The target was a Cupin 2 conserved barrel domain-containing protein, of which the sequence shown may be one domain. The site lay on a group of strands, an adjoining loop and a helical stretch near the C-terminus, and the binder was a nanobody.

Target sequence: MKKPFRYFKDLRGEIQKFSCKGAEFNLIFTKKGAYRSGDVHKSAQYDIILKGGFEITMRKGKKNVKIRAGKNRLVVIPKNTPHLFRAMKDSVMIEWWDGKFEAAYYMPYRKIVEESIARAKKGR

Starting nanobody: QVQLQESGGGLVQAGGSLRLSCAASGSISSTDNMGWYRQAPGKQREFVAISMTSGTNYAGSVKGRFTISRDNAKNTVYLQMNSLEPEDTAVYYCNVGGDSFGYWGQGTQVTVSA

Numbering runs sequentially along each chain and follows no antibody scheme. Every structure and binding effect described here was computed, and however plausible, none was measured.

At the start, the nanobody's framework residues Tyr37, Arg45 and Trp104 lay against a target patch formed by Tyr105, Met107 and Glu114. CDR1 and CDR2 reached the target's Arg6, Glu102 and Ala103, while CDR3 met its Phe8, Arg12, Lys17, Phe101 and Tyr105. Both chains had a Phe101, so watch which is meant.

The first variant made the replacement M52F in CDR2, where methionine rested against the target's Glu102. It was predicted to bind far more tightly and became the running best. Phe52 kept that contact and reached the target's Ala103, while the binder's Ser54 gained a backbone hydrogen bond to Glu102. A flat, rigid ring probably covered this stretch better than a flexible chain.

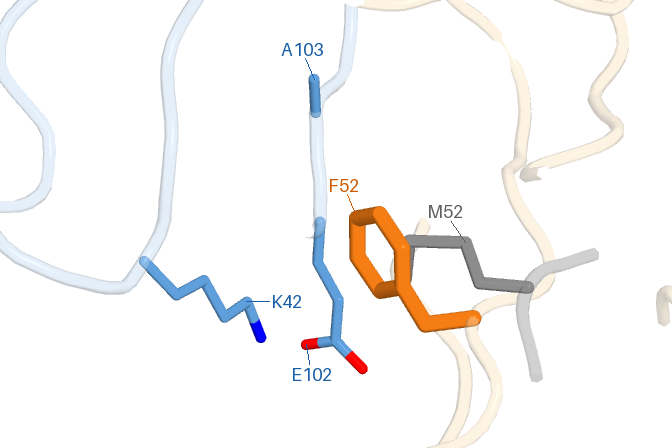
M52F is shown beside the target's Lys42, Glu102 and Ala103, with the old side chain gray, the new one orange and target residues blue. Dashes in these pictures mark polar contacts in a single prediction; the text follows the consensus of the predictions, so the two can differ.

D32Y changed a CDR1 aspartate that formed a salt bridge with the target's Arg6. Predicted binding was weaker. Tyr32 lay against the target's Arg6 and Phe8, and the binder's Thr31 hydrogen-bonded to Arg6, but its Ser54 traded hydrogen bonding with target Glu102 for contact with Lys100. The added packing apparently did not repay the lost polar interactions.

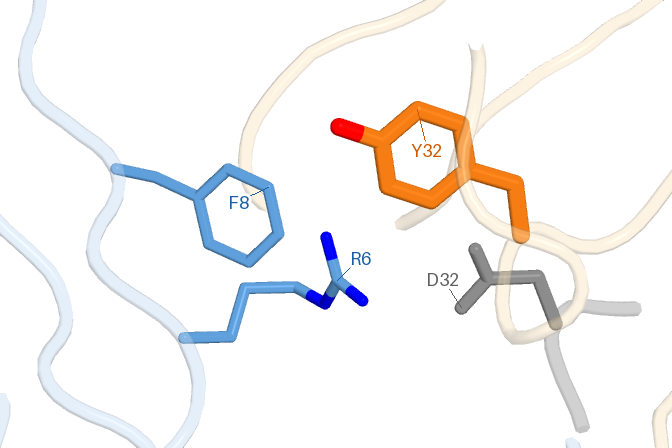
D32Y is shown with the target's Arg6 and Phe8.

T31N and S100P came together, replacing a CDR1 threonine with no lasting target contact and a CDR3 serine that touched the target's Phe8. This variant was predicted to bind more weakly. Asn31 also found no partner, and Pro100 still met Phe8. The binder's Phe101 gained a backbone hydrogen bond to target Tyr105, but Ser54 again let go of Glu102. Proline may have constrained the loop unhelpfully, though neither replacement was tried alone.

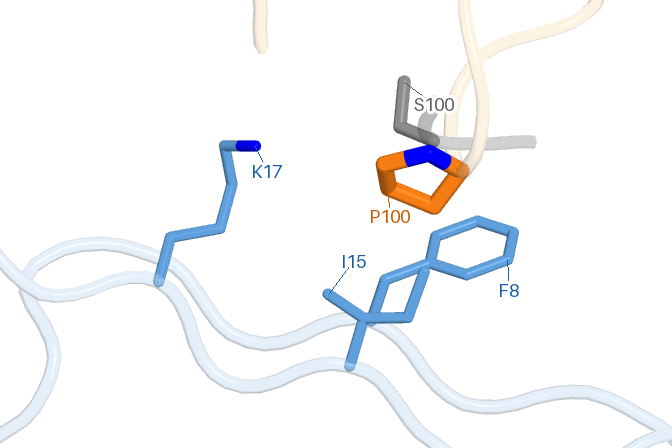
S100P is shown near the target's Phe8, Ile15 and Lys17.

In CDR2, N57Y replaced an asparagine that only grazed the target's Lys42. The variant was predicted to bind much more weakly. No reliable bound arrangement emerged, so there were no new contacts to interpret. The ring may have been too bulky, but so faint an original contact explained little.

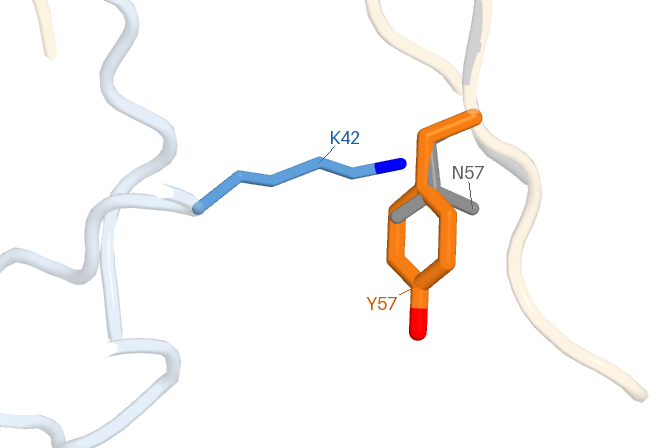
N57Y is overlaid on the earlier design's pose, beside the target's Lys42.

The next variant paired F52L, at the ring covering the target's Glu102 and Ala103, with F101W, at the CDR3 ring touching the target's Phe8. It was predicted to bind far more weakly, and its placement on the target was uncertain. One side chain had shrunk and the other had grown, and this variant alone could not say which mattered.

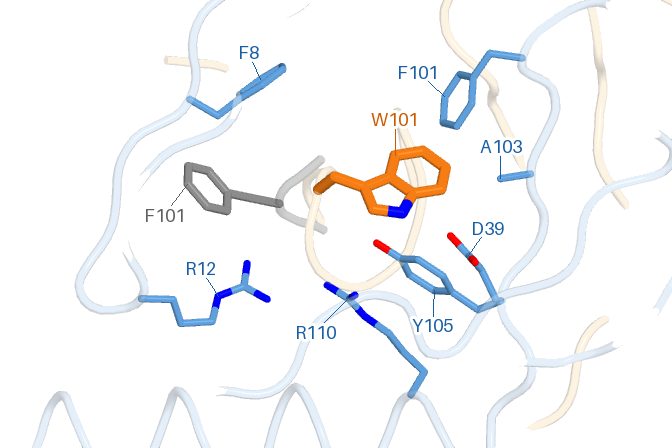
F101W is laid onto the earlier pose among target residues including Phe8, Arg12 and Tyr105.

F52L was then made alone, again removing the ring from the target's Glu102 and Ala103. Predicted binding was again far weaker, with no dependable model of the complex. Leucine was therefore enough to produce a loss like that of the pair, leaving the tryptophan's effect unknown. Leucine is hydrophobic too, so the position seemed to need the ring's breadth or shape.

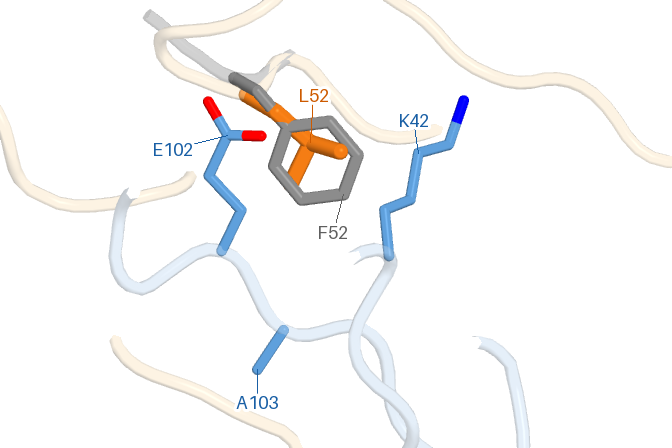
F52L is superimposed on the earlier pose, with the target's Lys42, Glu102 and Ala103.

Another variant combined D32Y with S100P, changing the aspartate paired with the target's Arg6 and the serine beside its Phe8. It was predicted to bind much more weakly and could not be placed with confidence. The loss exceeded that of D32Y alone, suggesting that proline added a cost of its own, at least in this company.

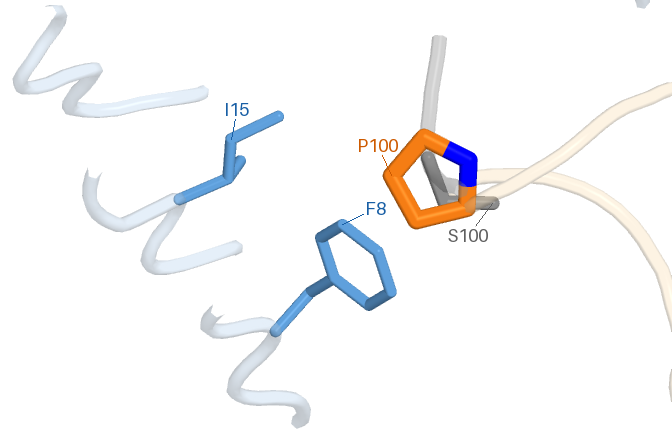
S100P is shown with the target's Phe8 and Ile15.

N33R replaced the CDR1 asparagine that hydrogen-bonded to the backbone of the target's Ala103. The prediction was for far weaker binding, with no settled binding geometry. A short amide can meet a backbone at close range, whereas the long, charged arginine probably could not fit the same space.

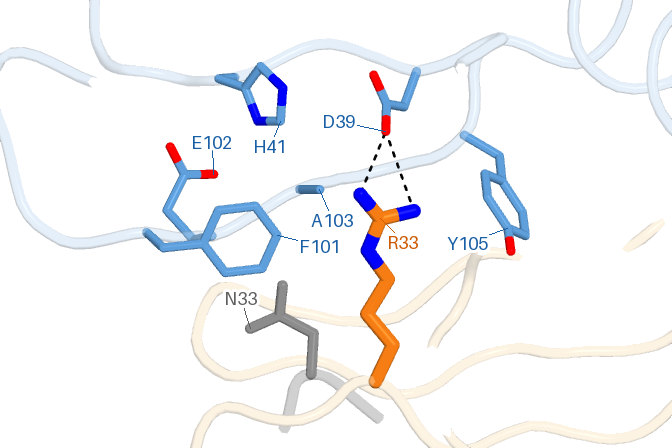
N33R is shown among target residues including Phe101, Glu102 and Ala103.

D99Y altered a CDR3 aspartate that, in the running best, hydrogen-bonded to the target's Asn26, touched its Phe101 and sat near the like charge of its Glu95. This variant was predicted to bind more weakly. Tyr99 kept the Asn26 and Phe101 contacts, reached target Ile15, and both touched and hydrogen-bonded to Glu95. Those local gains did not explain the result, but the binder's Ser54 lost its hold on target Glu102, so the larger residue may have disturbed the fit elsewhere.

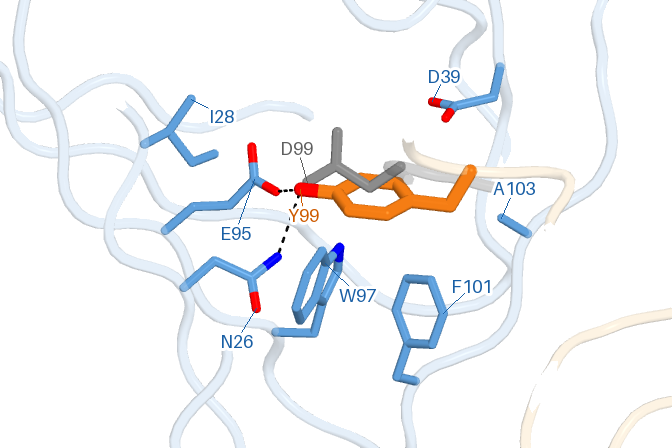
D99Y is shown with target residues including Asn26, Glu95, Trp97 and Phe101.

D99R changed the same aspartate near the target's Glu95, and came with F101Y at the ring against the target's Phe8. The pair was predicted to bind far more weakly. Arg99 formed salt bridges with the target's Asp39 and Glu95 and hydrogen bonds with its Ser37, Gln45 and Arg110. Tyr101 stayed on Phe8 and made a backbone hydrogen bond to target Tyr105. Meanwhile, CDR2 loosened, as Phe52 lost target Ala103 and Ser54 lost Glu102. Attractive charge pairs may have come at the expense of the wider fit, although neither replacement could be blamed individually.

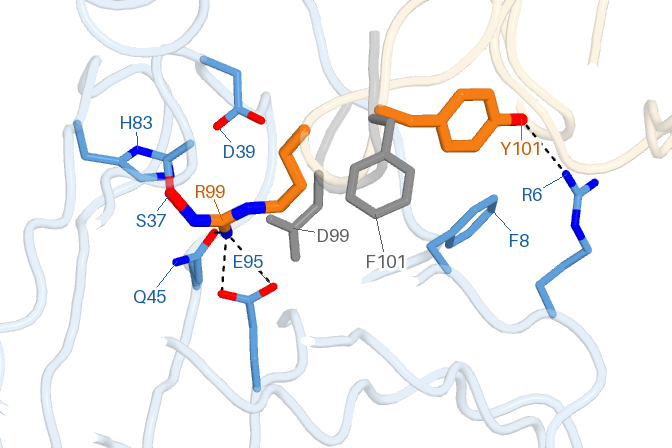
D99R and F101Y are shown with target residues including Phe8, Ser37, Asp39 and Glu95.

F52M returned methionine to the position over the target's Glu102 and Ala103, while G97K replaced a CDR3 glycine that just brushed its Tyr105. Much weaker binding was predicted, and no trustworthy complex emerged. Undoing M52F could have accounted for that by itself, so little was learned about lysine.

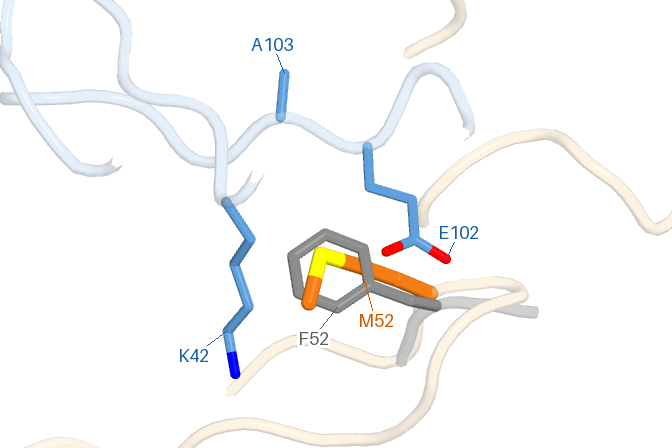
F52M is overlaid on the earlier pose, near the target's Lys42, Glu102 and Ala103.

N57I and F101W together changed the asparagine skimming the target's Lys42 and the phenylalanine against its Phe8. This variant was predicted to bind far more weakly, with its position on the target unresolved. Both positions had appeared in earlier losses, but the contacts offered no way to divide the cost.

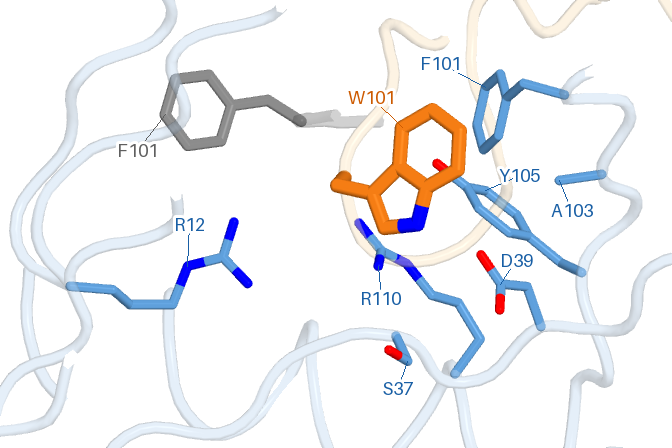
F101W is placed on the earlier pose among target residues including Arg12, Asp39 and Tyr105.

G98F put a ring on a CDR3 glycine that lightly touched the target's Asp39, Phe101, Ala103, Tyr105 and Arg110. It was predicted to bind much more weakly, and no convincing bound arrangement was found. A glycine so closely surrounded may have had little room for a side chain, or the loop may have needed its backbone freedom.

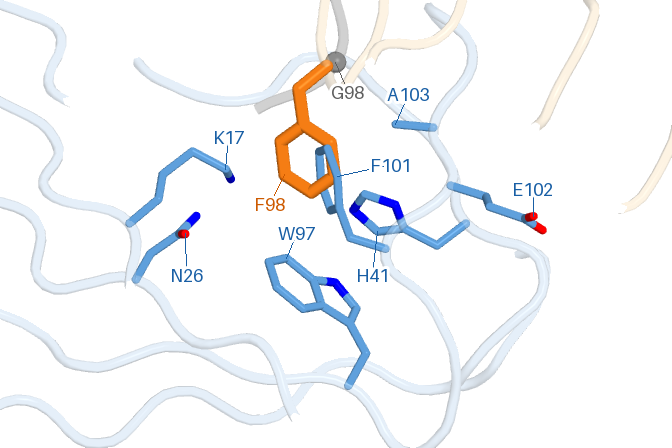
G98F is laid onto the earlier pose, with target residues including Trp97, Phe101 and Ala103.

I50T changed a CDR2 isoleucine resting on the target's Ala104, and G102R a CDR3 glycine with a backbone hydrogen bond to its Tyr105. Together they were predicted to bind far more weakly, leaving the complex poorly defined. Threonine offered less nonpolar surface, and arginine may have crowded a close backbone approach. Either could have been responsible.

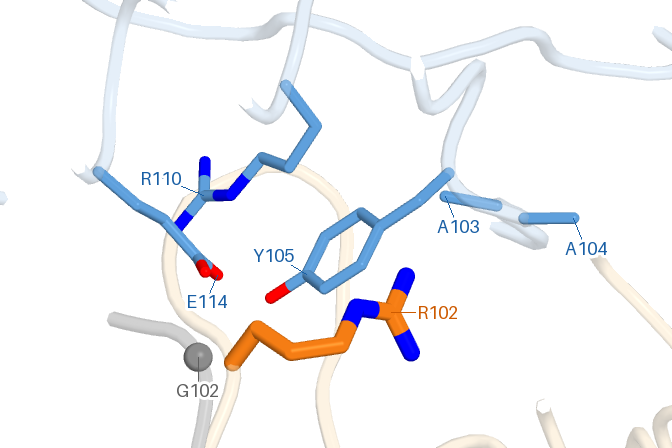
G102R is superimposed on the earlier pose, with target residues including Tyr105, Arg110 and Glu114.

G55S and G97L replaced a CDR2 glycine with no persistent target contact and the CDR3 glycine at the edge of the target's Tyr105. The variant was predicted to bind far more tightly and became the running best, carrying both forward with Phe52. Ser55 hydrogen-bonded to the target's Lys42, and Leu97 lay across its Ala103, Ala104 and Tyr105. The binder's Asn33 also settled against target Glu102 and Ala103 and bonded to the backbone of target Phe101. Leucine plausibly filled a nonpolar gap while serine added a polar anchor, but their shares were not separated. The binder's Asp32 lost its salt bridge to Arg6 and Ser54 its hydrogen bonding to Glu102, so neither interaction appeared indispensable.

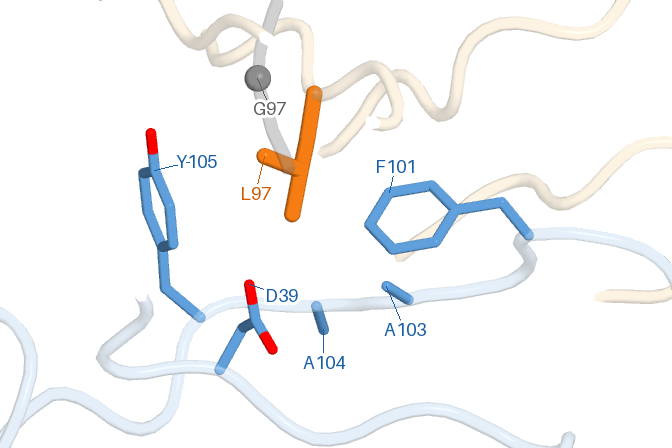
G97L is shown with target residues including Ala103, Ala104 and Tyr105.

On this background, T31L replaced a threonine in faint contact with the target's Phe101, and F52M removed the ring that now touched its Lys42, Glu102 and Ala103. Predicted binding was much weaker, and the variant had no reliable placement. This agreed with the earlier preference for phenylalanine, though Leu31 may have contributed.

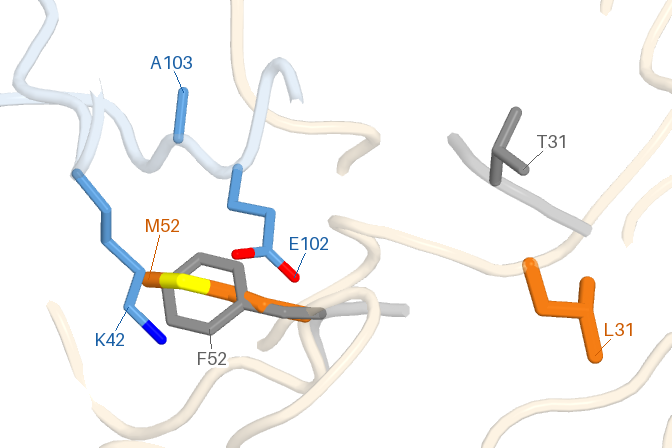
F52M and T31L are overlaid on the earlier pose, with the target's Lys42, Glu102 and Ala103.

F52K changed that same ring, alongside G98V at the glycine now just grazing the target's Phe101. The pair was predicted to bind far more weakly, and the nanobody shifted on the target. Lys52 touched the target's Phe101 and Glu102 and bonded to the backbone of the former, while Val98 met target Phe8. The binder's Asp32 regained Arg6 and its Asn57 met Lys42, but Asn33 lost its bond to target Phe101 and its packing against Ala103, and Leu97 left Ala104. Losing the ring, enlarging the glycine or both probably unseated the central contacts.

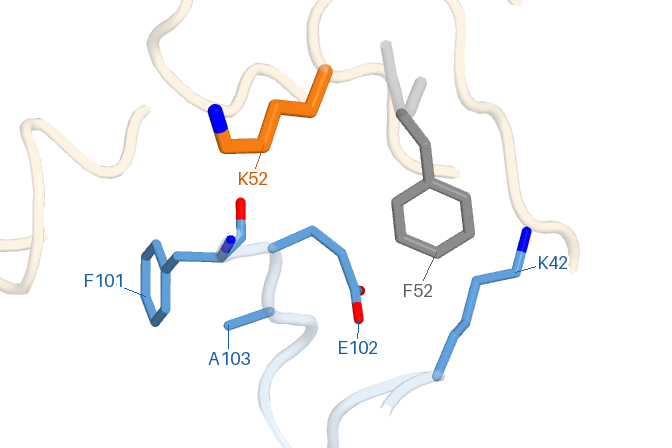
F52K is shown with the target's Lys42, Phe101, Glu102 and Ala103.

The best design overall carried M52F, G55S and G97L. It was predicted to bind far more tightly than the starting nanobody, with a confidently modelled interface.

Final nanobody: QVQLQESGGGLVQAGGSLRLSCAASGSISSTDNMGWYRQAPGKQREFVAISFTSSTNYAGSVKGRFTISRDNAKNTVYLQMNSLEPEDTAVYYCNVLGDSFGYWGQGTQVTVSA

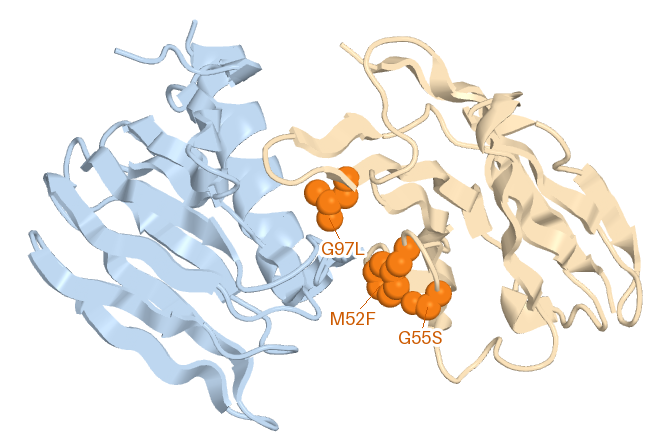
The whole final complex is shown with the target pale blue, the binder pale orange and the side chains that differ from the start as orange spheres.

For this target, the predictions favored a close fit along its stretch from Phe101 to Tyr105. On the binder, that meant an aromatic ring at 52 over the target's Glu102 and Ala103, and a short amide at 33 to meet the target backbone. They also favored a nonpolar leucine at 97 together with a small polar serine at 55, which reached the target's Lys42.

Around this core, the binder's Tyr37, Arg45, Phe47, Asn95 and Trp104 covered the target's Ala104, Tyr105, Met107 and Glu114, although replacements there went untested. The binder's Asp99, which ended up paired with the target's Lys17, was preferred to larger residues, and its Phe101 remained against target Phe8.

The predictions argued against giving up the ring at binder position 52, or placing arginine at 33, bulk at 98 or tyrosine at 32, 57 or 99. Proline at 100 and the replacements at 31, 50, 101 and 102 lost only in combinations, so those warnings were less certain. New hydrogen bonds and salt bridges were not enough when the surrounding fit loosened.